A binder at this site must cover a hydrophobic patch on helices while accommodating the charged and polar side chains around it. The target is a DUF1844 domain-containing protein from unclassified Candidatus Omnitrophota, and the binder is a nanobody, numbered sequentially along its chain. All structures and outcomes here are predictions, and real binding may differ.

Target sequence: MEEKKIPDIWDVNFINFINGLGLECLMALGKLENPVTKKKESDLRQARYVIDTLDMLREKTKGNLAEDEQKILDEMLVYLKMLFVEVNQEGKDTTND

Starting nanobody: QVQLVESGGGLVQAGGSLRLSCAASGSLSGINTMGWYRQAPGKQRELVAAIYSPRLLYYADSVKGRFTISRDNAKNTVYLQMNSLKPGDTAVYYCNLRKRSSDGEYDYWGQGTQVTVSS

Modelled complex:
């Protein structure tokens, strides 16, 4: 039994890869505690970098993703960009959370 | 919409090993974290291990160095390798998937698998 073949219509490895980037972005947005440091810190420069990376991946993979892969990536970008705007606005209120 | 099926539990002597598996199926949209919780009789359910990425893992202090969480990307399956088991590890172990999206946060749970460690 071989495990080398990947279905023609989607890439499970792709979905897991972008999920990791999504979690990284949530941590950089201060929305998810880092499980090792136990710290919840915002780094908007890092969050933007991850969002830009996901946007770049969307462009590079255009026309080559399975339907569910495309949907997951698109929805992830909408979600993360919404959170970025929210966190950026909260940061203008100053003071520590 | 997400279904989790645990397997691999059972009875084992102290010092032994078990490997738990959790296969996920259904809609896996959103940003997801998978992990293992356990609940001993009369105690609250506690997080044992979680996988965020291959290089970013969580372990409860009570299991560090003995348990290893891993993921098989091709099968949407998460494993918990449990070594050097102690009677105190006896519990029902539950697989969890926490889904985060613009629609909200949702937890999905398996039905649990019993792990019993005898002296």
């Amino acid at each position: 039994m071989e495990e080398k073949k990947i279905p023609d219509i989607w890439d499970v490895n792709f979905i897991n890869f972008i999920n990791g980037l999504g979690l990284e972005c949530l941590m950089a947005l201060g929305k998810l505690e880092n499980p090792v440091t136990k710290k919840k810190e915002s780094d908007l420069r890092q969050a933007r970098y991850v969002i830009d990376t996901l946007d770049m991946l969307r462009e590079k993979t255009k026309g080559n993703l399975a339907e569910d892969e495309q949907k997951i990536l698109d929805e992830m970008l909408v979600y993360l960009k919404m959170l970025f705007v929210e966190v950026n606005q909260e940061g203008k209120d100053t003071t520590n959370d | 919409q997400v279904q989790l099926v645990e397997s691999g539990g059972g009875l084992v002597q102290a010092g032994g090993s078990l490997r738990l598996s959790c296969a996920a199926s259904g809609s896996l949209s959103g940003i997801n974290t998978m992990g293992w919780y356990r609940q001993a009789p009369g105690k609250q359910r506690e997080l044992v291990a979680a996988i965020y990425s291959p290089r970013l893992l969580y372990y409860a202090d009570s299991v560090k160095g003995r348990f290893t969480i891993s993921r098989d990307n091709a099968k949407n399956t998460v494993y918990l390798q449990m070594n050097s088991l102690k009677p105190g590890d006896t519990a029902v172990y539950y697989c969890n998937l926490r889904k985060r999206s613009s629609d909200g946060e949702y937890d999905y749970w398996g039905q649990g698998t019993q792990v019993t460690v005898s002296s």

The starting nanobody serves as the first lead. The replacement S102L alters a CDR3 serine that grazes target Y79 and M82. It is predicted to be neutral and is not kept. The leucine rests against target V78, Y79 and M82, but this added contact brings no evident gain.

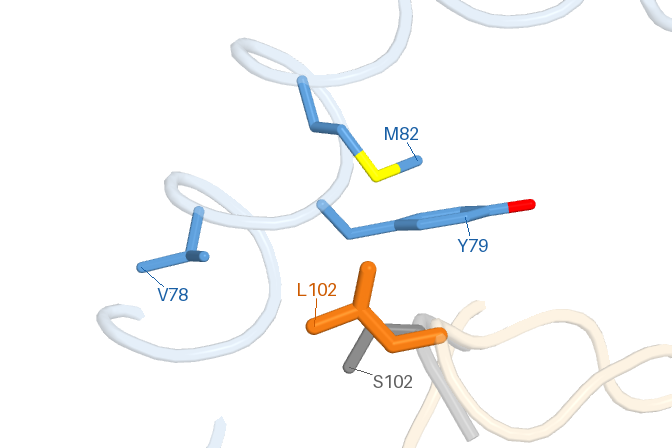
S102L beside target V78, Y79 and M82, with the old side chain gray, the new one orange and target residues blue. Here and below, any dashes link polar atoms that lie close in one sampled model; some don't hold up in repeat predictions, and the text doesn't count them.

S29Y in CDR1 and S101R in CDR3 replace two serines, the first lightly touching target I72 and E75, the second target Y79. Computed binding goes up, and this mutant becomes the current lead. Y29 lies against target K71 and I72, R101 forms a salt bridge with target E75, and the nanobody framework adds packing on target N16 and N13. Greater burial, charge pairing or both could be responsible.

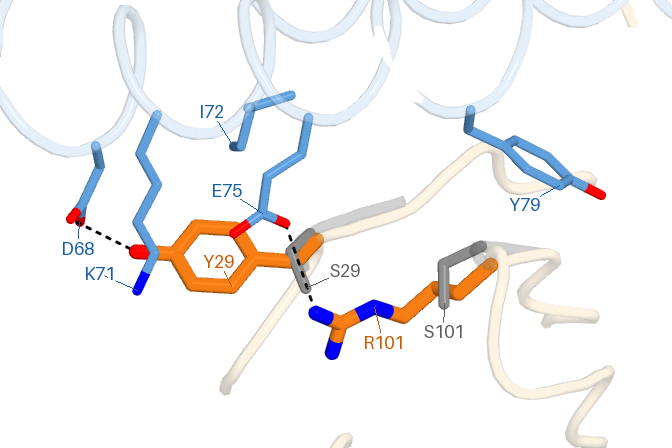
S29Y and S101R with target K71, I72, E75 and Y79.

Y29F, T33A and Y52Q come together. Y29 contacts target K71 and I72, T33 skims target L23, and Y52 in CDR2 covers target L23, M27, L32 and P35. The calculation strongly disfavors the mutant and finds no reliable binding position. Losing the ring at 52 is a plausible cause, though it is not isolated.

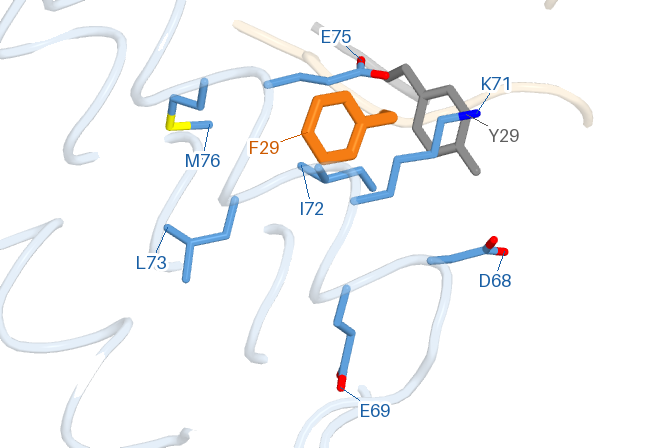
Y29F, overlaid on the lead's pose, near target K71 and I72.

S53K lengthens a CDR2 residue at the edge of target G20 and E24, while R101Y removes the partner of target E75. This mutant is predicted to bind far worse, and its placement is uncertain. The starting design docks without that salt bridge, so the new bulk at either position may also matter.

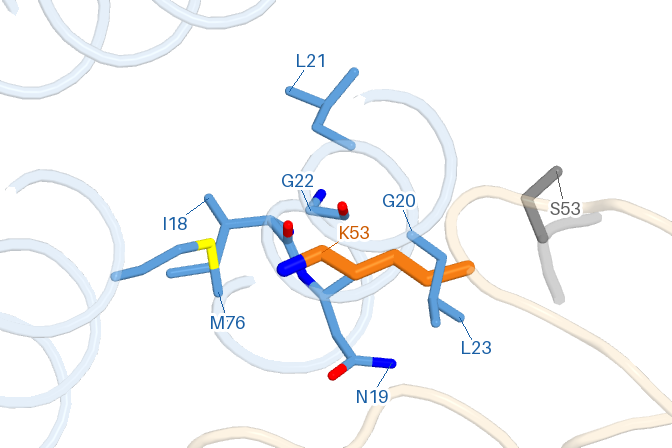
S53K, overlaid on the lead's pose, near target N19, G20 and L23.

N32R changes a CDR1 residue whose backbone hydrogen-bonds to target N19, and R101T again removes the charge facing target E75. The pair is predicted to be highly deleterious. No dependable complex emerges, possibly because arginine is too large for position 32.

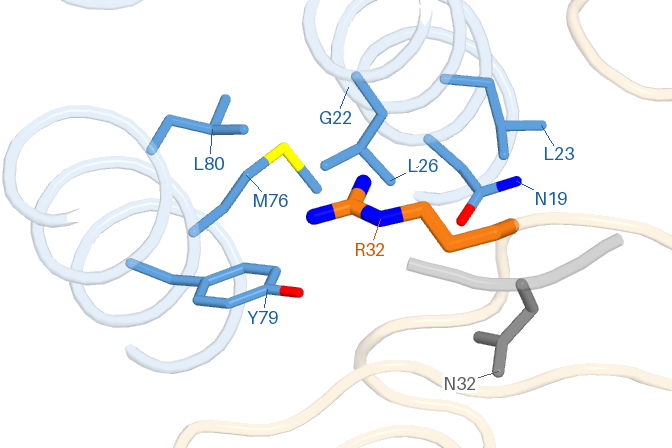
N32R, overlaid on the lead's pose, near target N19, L23 and L26.

Y52R, L57F and Y58F all fall in CDR2. Y52 covers the patch around target M27, L57 has no consistent partner, and Y58 leans on target P35 and K38. Computed binding drops steeply, leaving no trustworthy pose. A charge at the nonpolar site of Y52 is one likely contributor.

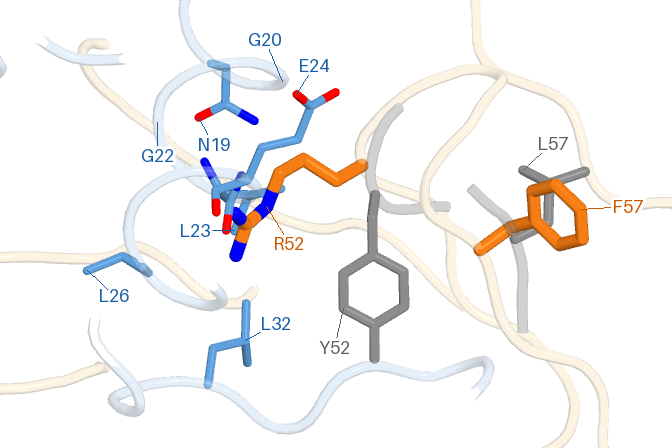
Y52R and L57F, overlaid on the lead's pose, near target L23, E24 and L32.

Y52L alone exchanges the ring spanning target L23, M27, L32 and P35 for a smaller hydrophobic group. It is predicted to diminish binding. Of those partners, leucine keeps only P35. Elsewhere, binder R100 gains packing on target Y79 and binder R71 loses packing on target N16. Hydrophobicity apparently is not enough at 52 without the ring's reach.

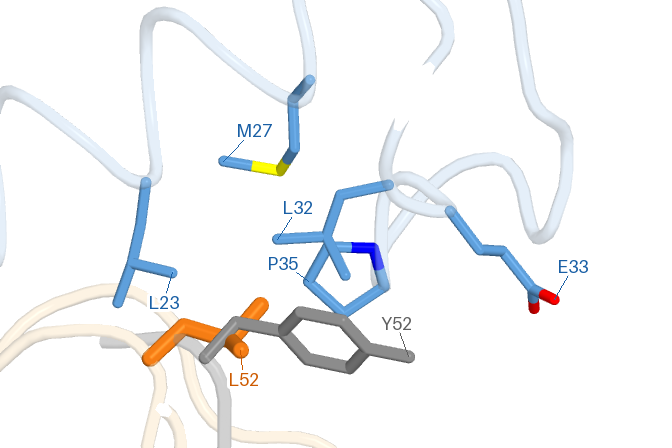
Y52L with target L23, M27, L32 and P35.

L28R puts a charge in place of a CDR1 leucine that only brushes target I72. The mutant is predicted to bind much worse and cannot be placed reliably. So faint a contact does not explain this, although the leucine may help shape its own loop.

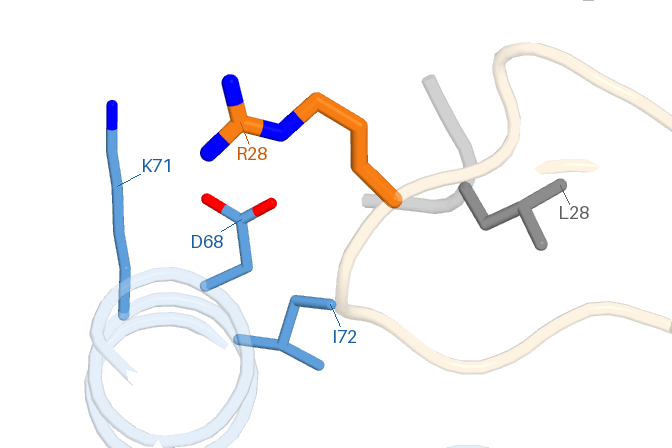
L28R, overlaid on the lead's pose, near target D68, K71 and I72.

I31S is paired with L56I. I31 in CDR1 nestles among target G22, L23, L26, M76, Y79 and L80, and L56 in CDR2 meets target M27 and P35. The combination is heavily disfavored by the calculation, with no settled pose. Serine probably leaves the hydrophobic pocket unfilled, though altered branching at 56 may contribute.

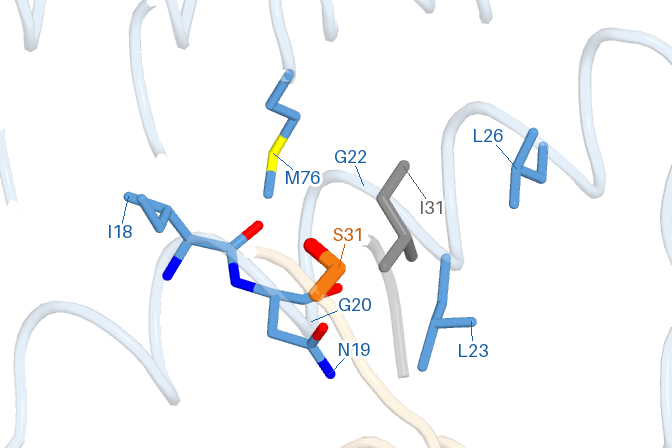
I31S, overlaid on the lead's pose, near target G22, L23, L26 and M76.

T33P and Y58M replace, respectively, a threonine just reaching target L23 and the tyrosine on target P35 and K38. Computed binding falls sharply, and the arrangement is unresolved. Proline restricts the backbone and could distort the end of CDR1, but its effect cannot be separated from that of methionine.

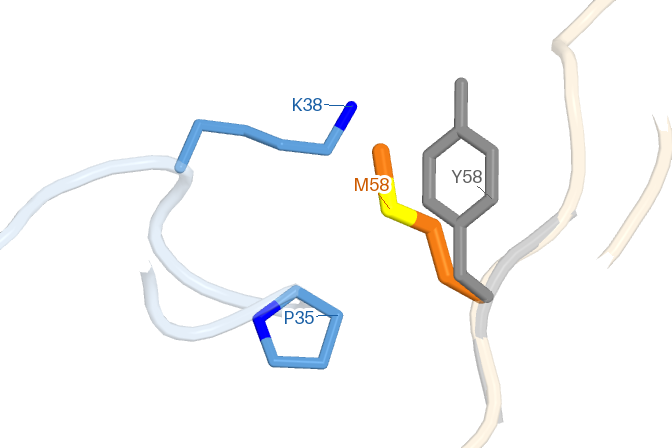
Y58M, overlaid on the lead's pose, near target P35 and K38.

N32H changes only the residue whose backbone bonds to target N19. It is predicted to be severely deleterious, giving no credible complex. Histidine has the same backbone groups, so the asparagine side chain may be needed to hold the local conformation or fit a tight space.

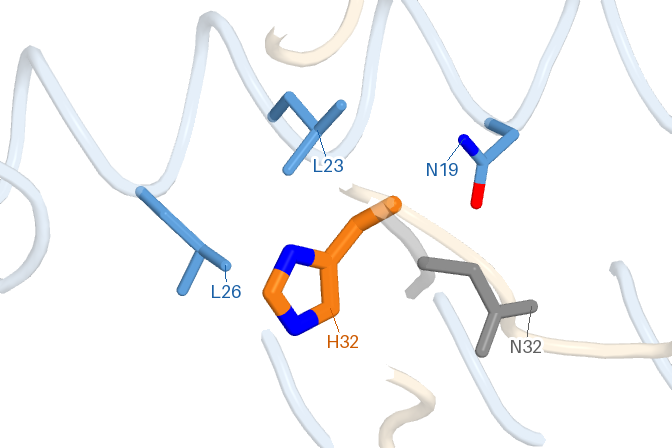
N32H, overlaid on the lead's pose, near target N19, L23 and L26.

Y29E removes the ring on target K71 and I72, and S102M enlarges a serine that now rests on target Y79. Together they are predicted to diminish binding greatly, and the pose is indeterminate. Glutamate at 29 might be repelled by nearby target D68 and E75, although methionine could share responsibility.

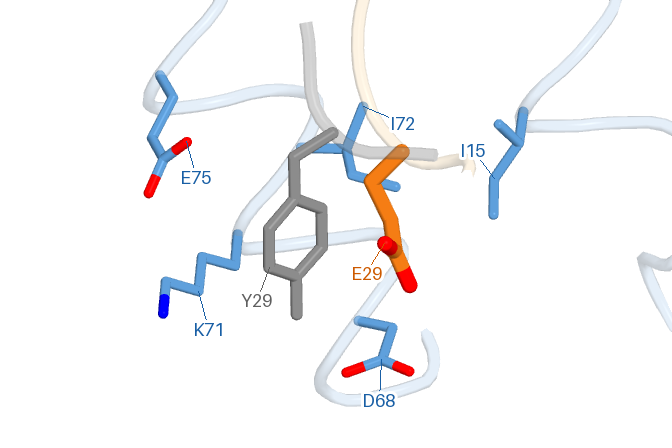
Y29E, overlaid on the lead's pose, near target D68, K71, I72 and E75.

G30R adds a long side chain where CDR1 passes lightly over target N19 and M76. The calculation strongly disfavors it and yields no clear docking. The loop may need glycine's small size or its backbone freedom here.

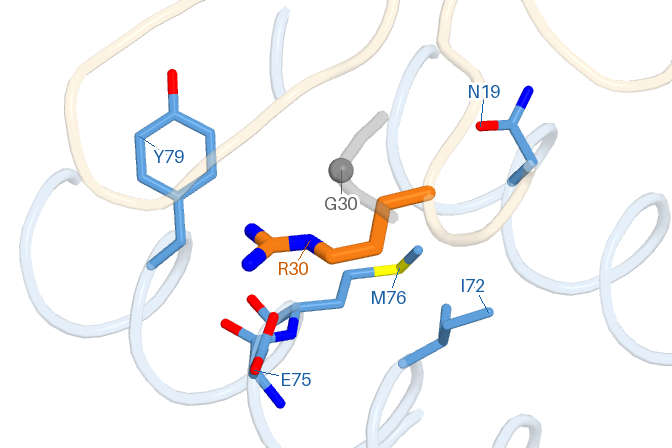
G30R, overlaid on the lead's pose, near target N19, E75 and M76.

Y58E places an acid where the tyrosine lies on target P35 and K38. It is predicted to boost binding, and the mutant becomes the current lead. E58 retains contact with target P35 and forms a salt bridge with target K38, which may outweigh the nearby like charge of target E33. Shedding the ring could also help.

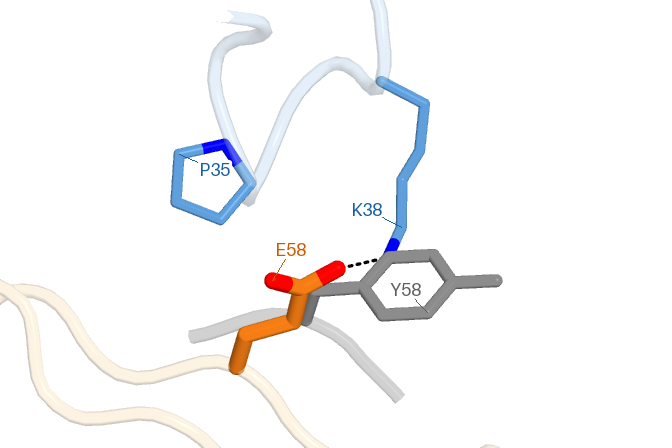
Y58E with target P35 and K38.

Y29M and N32D alter the ring on target K71 and I72 and the residue bonded to target N19. Computed binding goes far down. M29 touches target K71, I72 and E75, and D32 keeps the backbone bond, but the nanobody shifts: its P54 meets target W10, and its R101 loses target E75. That rearrangement may underlie the decline, and either replacement could drive it.

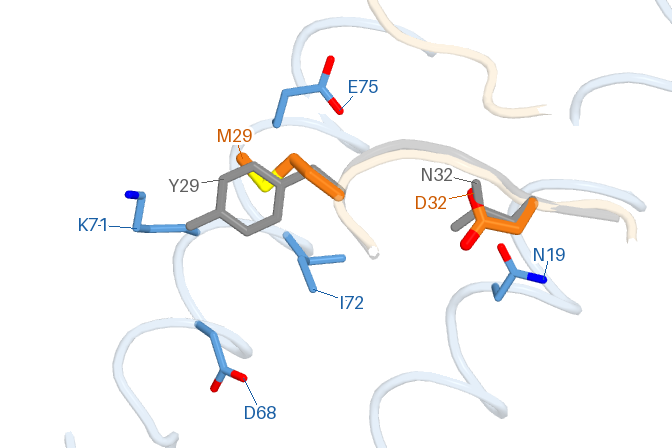
Y29M and N32D with target N19, K71, I72 and E75.

Y29F, Y52K and R100N affect the tyrosine on target K71 and I72, the tyrosine over the target M27 patch, and a CDR3 arginine loosely adjoining target L23, L26, L32 and Y79. The mutant is predicted to bind far worse, with no convincing pose. As before, losing the ring at 52 probably contributes.

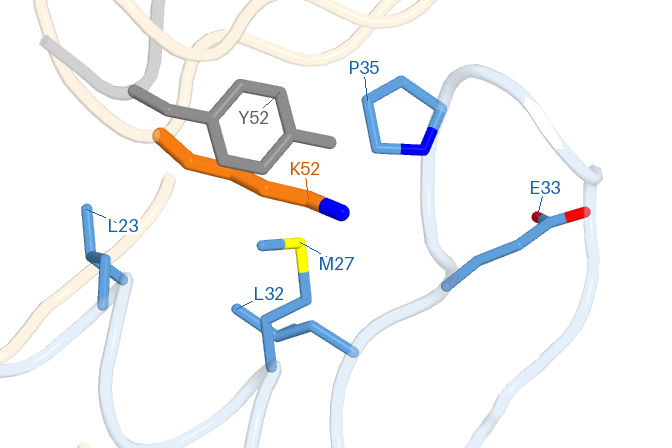
Y52K with target L23, M27, L32 and P35.

T33L, E58G and R100Y span the three loops. T33 skims target L23, E58 pairs with target K38 beside target P35 and E33, and R100 sits loosely by target L23, L26, L32 and Y79. The set is predicted to be beneficial and is carried forward as the current lead. L33 presses on target L23, Y100 lies against target L26, K31 and Y79, and binder E105 gains a salt bridge with target K31. G58 gives up both its salt bridge and the like-charge approach, and only grazes target P35. Fuller hydrophobic coverage plausibly compensates, but no single replacement can be credited.

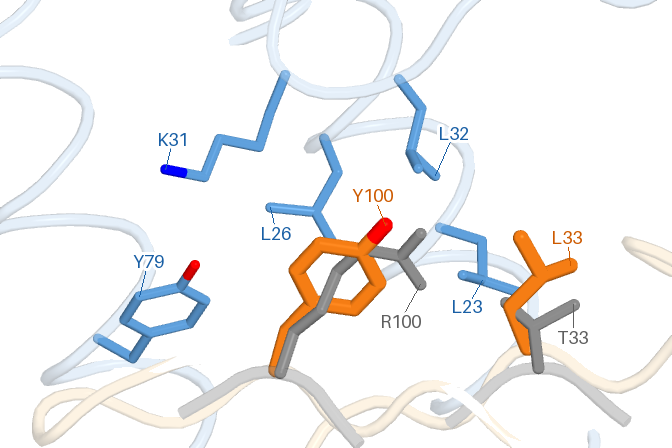
R100Y and T33L with target L23, L26, K31 and Y79.

I31S, L33V and E105Q change the isoleucine in the hydrophobic pocket, the leucine on target L23 and the partner of target K31. They are predicted to be very deleterious, and no reliable complex results. Both mutants containing I31S fare this way, consistent with a need to fill the pocket, though neither isolates it.

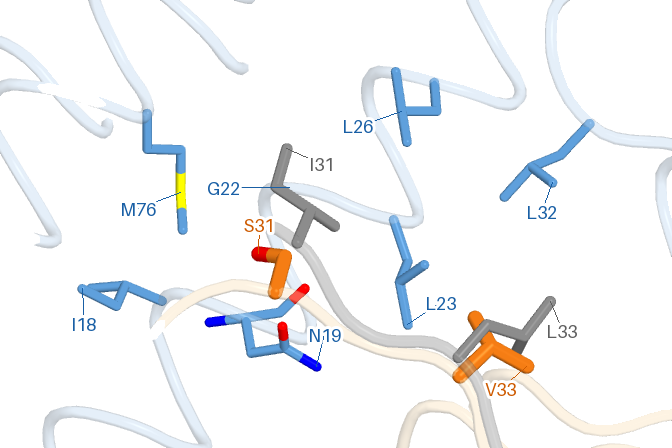
I31S and L33V, overlaid on the lead's pose, near target G22, L23, L26 and M76.

G30L, I31V and Y52F replace the glycine near target N19, E75 and M76, the pocket isoleucine, and the tyrosine on target L23, M27, L32 and P35. Computed binding goes down sharply, and the pose is undefined. Crowding at 30 is a reasonable suspect, but the lost methyl at 31 or hydroxyl at 52 may also count.

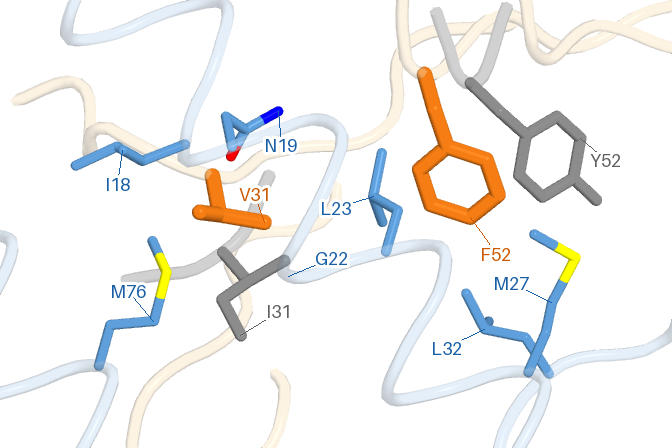
I31V and Y52F, overlaid on the lead's pose, near target L23, M27, L32 and M76.

The best design overall carries S29Y, T33L, Y58G, R100Y and S101R. It is predicted to bind far better than the starting nanobody, with a confidently modelled interface.

Final nanobody: QVQLVESGGGLVQAGGSLRLSCAASGSLYGINLMGWYRQAPGKQRELVAAIYSPRLLGYADSVKGRFTISRDNAKNTVYLQMNSLKPGDTAVYYCNLRKYRSDGEYDYWGQGTQVTVSS

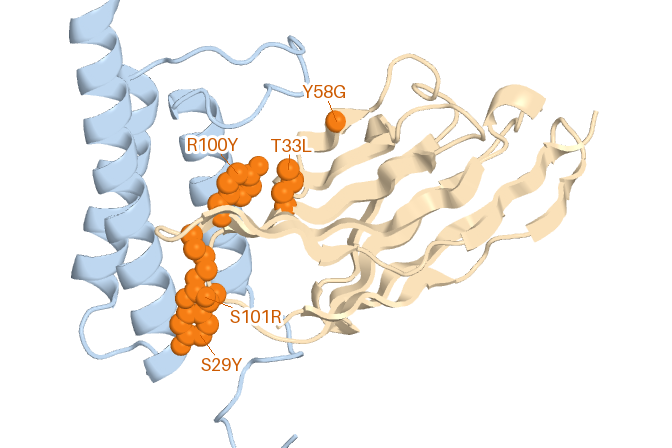
The final complex, with the target pale blue, the binder pale orange and side chains that differ from the start as orange spheres.

The predictions favor a binder that covers the surface around target L23, L26, M27 and Y79 with sizeable nonpolar groups. On the nanobody, I31 fills the central pocket, Y52 supplies a broad ring beside L56, and L33 and Y100 extend the coverage. At the rim, the favored design sets Y29 against target K71 and I72, a positive R101 against target E75, and a negative E105 against target K31, although these contacts arose in combinations. Binder position 58 needs no ring, since glutamate and glycine both appear in improved leads.

The predictions also favor keeping binder L28, G30 and N32, the last with its backbone bond to target N19, because a single bulkier replacement at each is strongly disfavored. A shorter aliphatic side chain at binder position 52 is disfavored too. On the weaker evidence of combined replacements, the binder should avoid polar or charged substitutes for that ring, a smaller residue at 31 and proline at 33.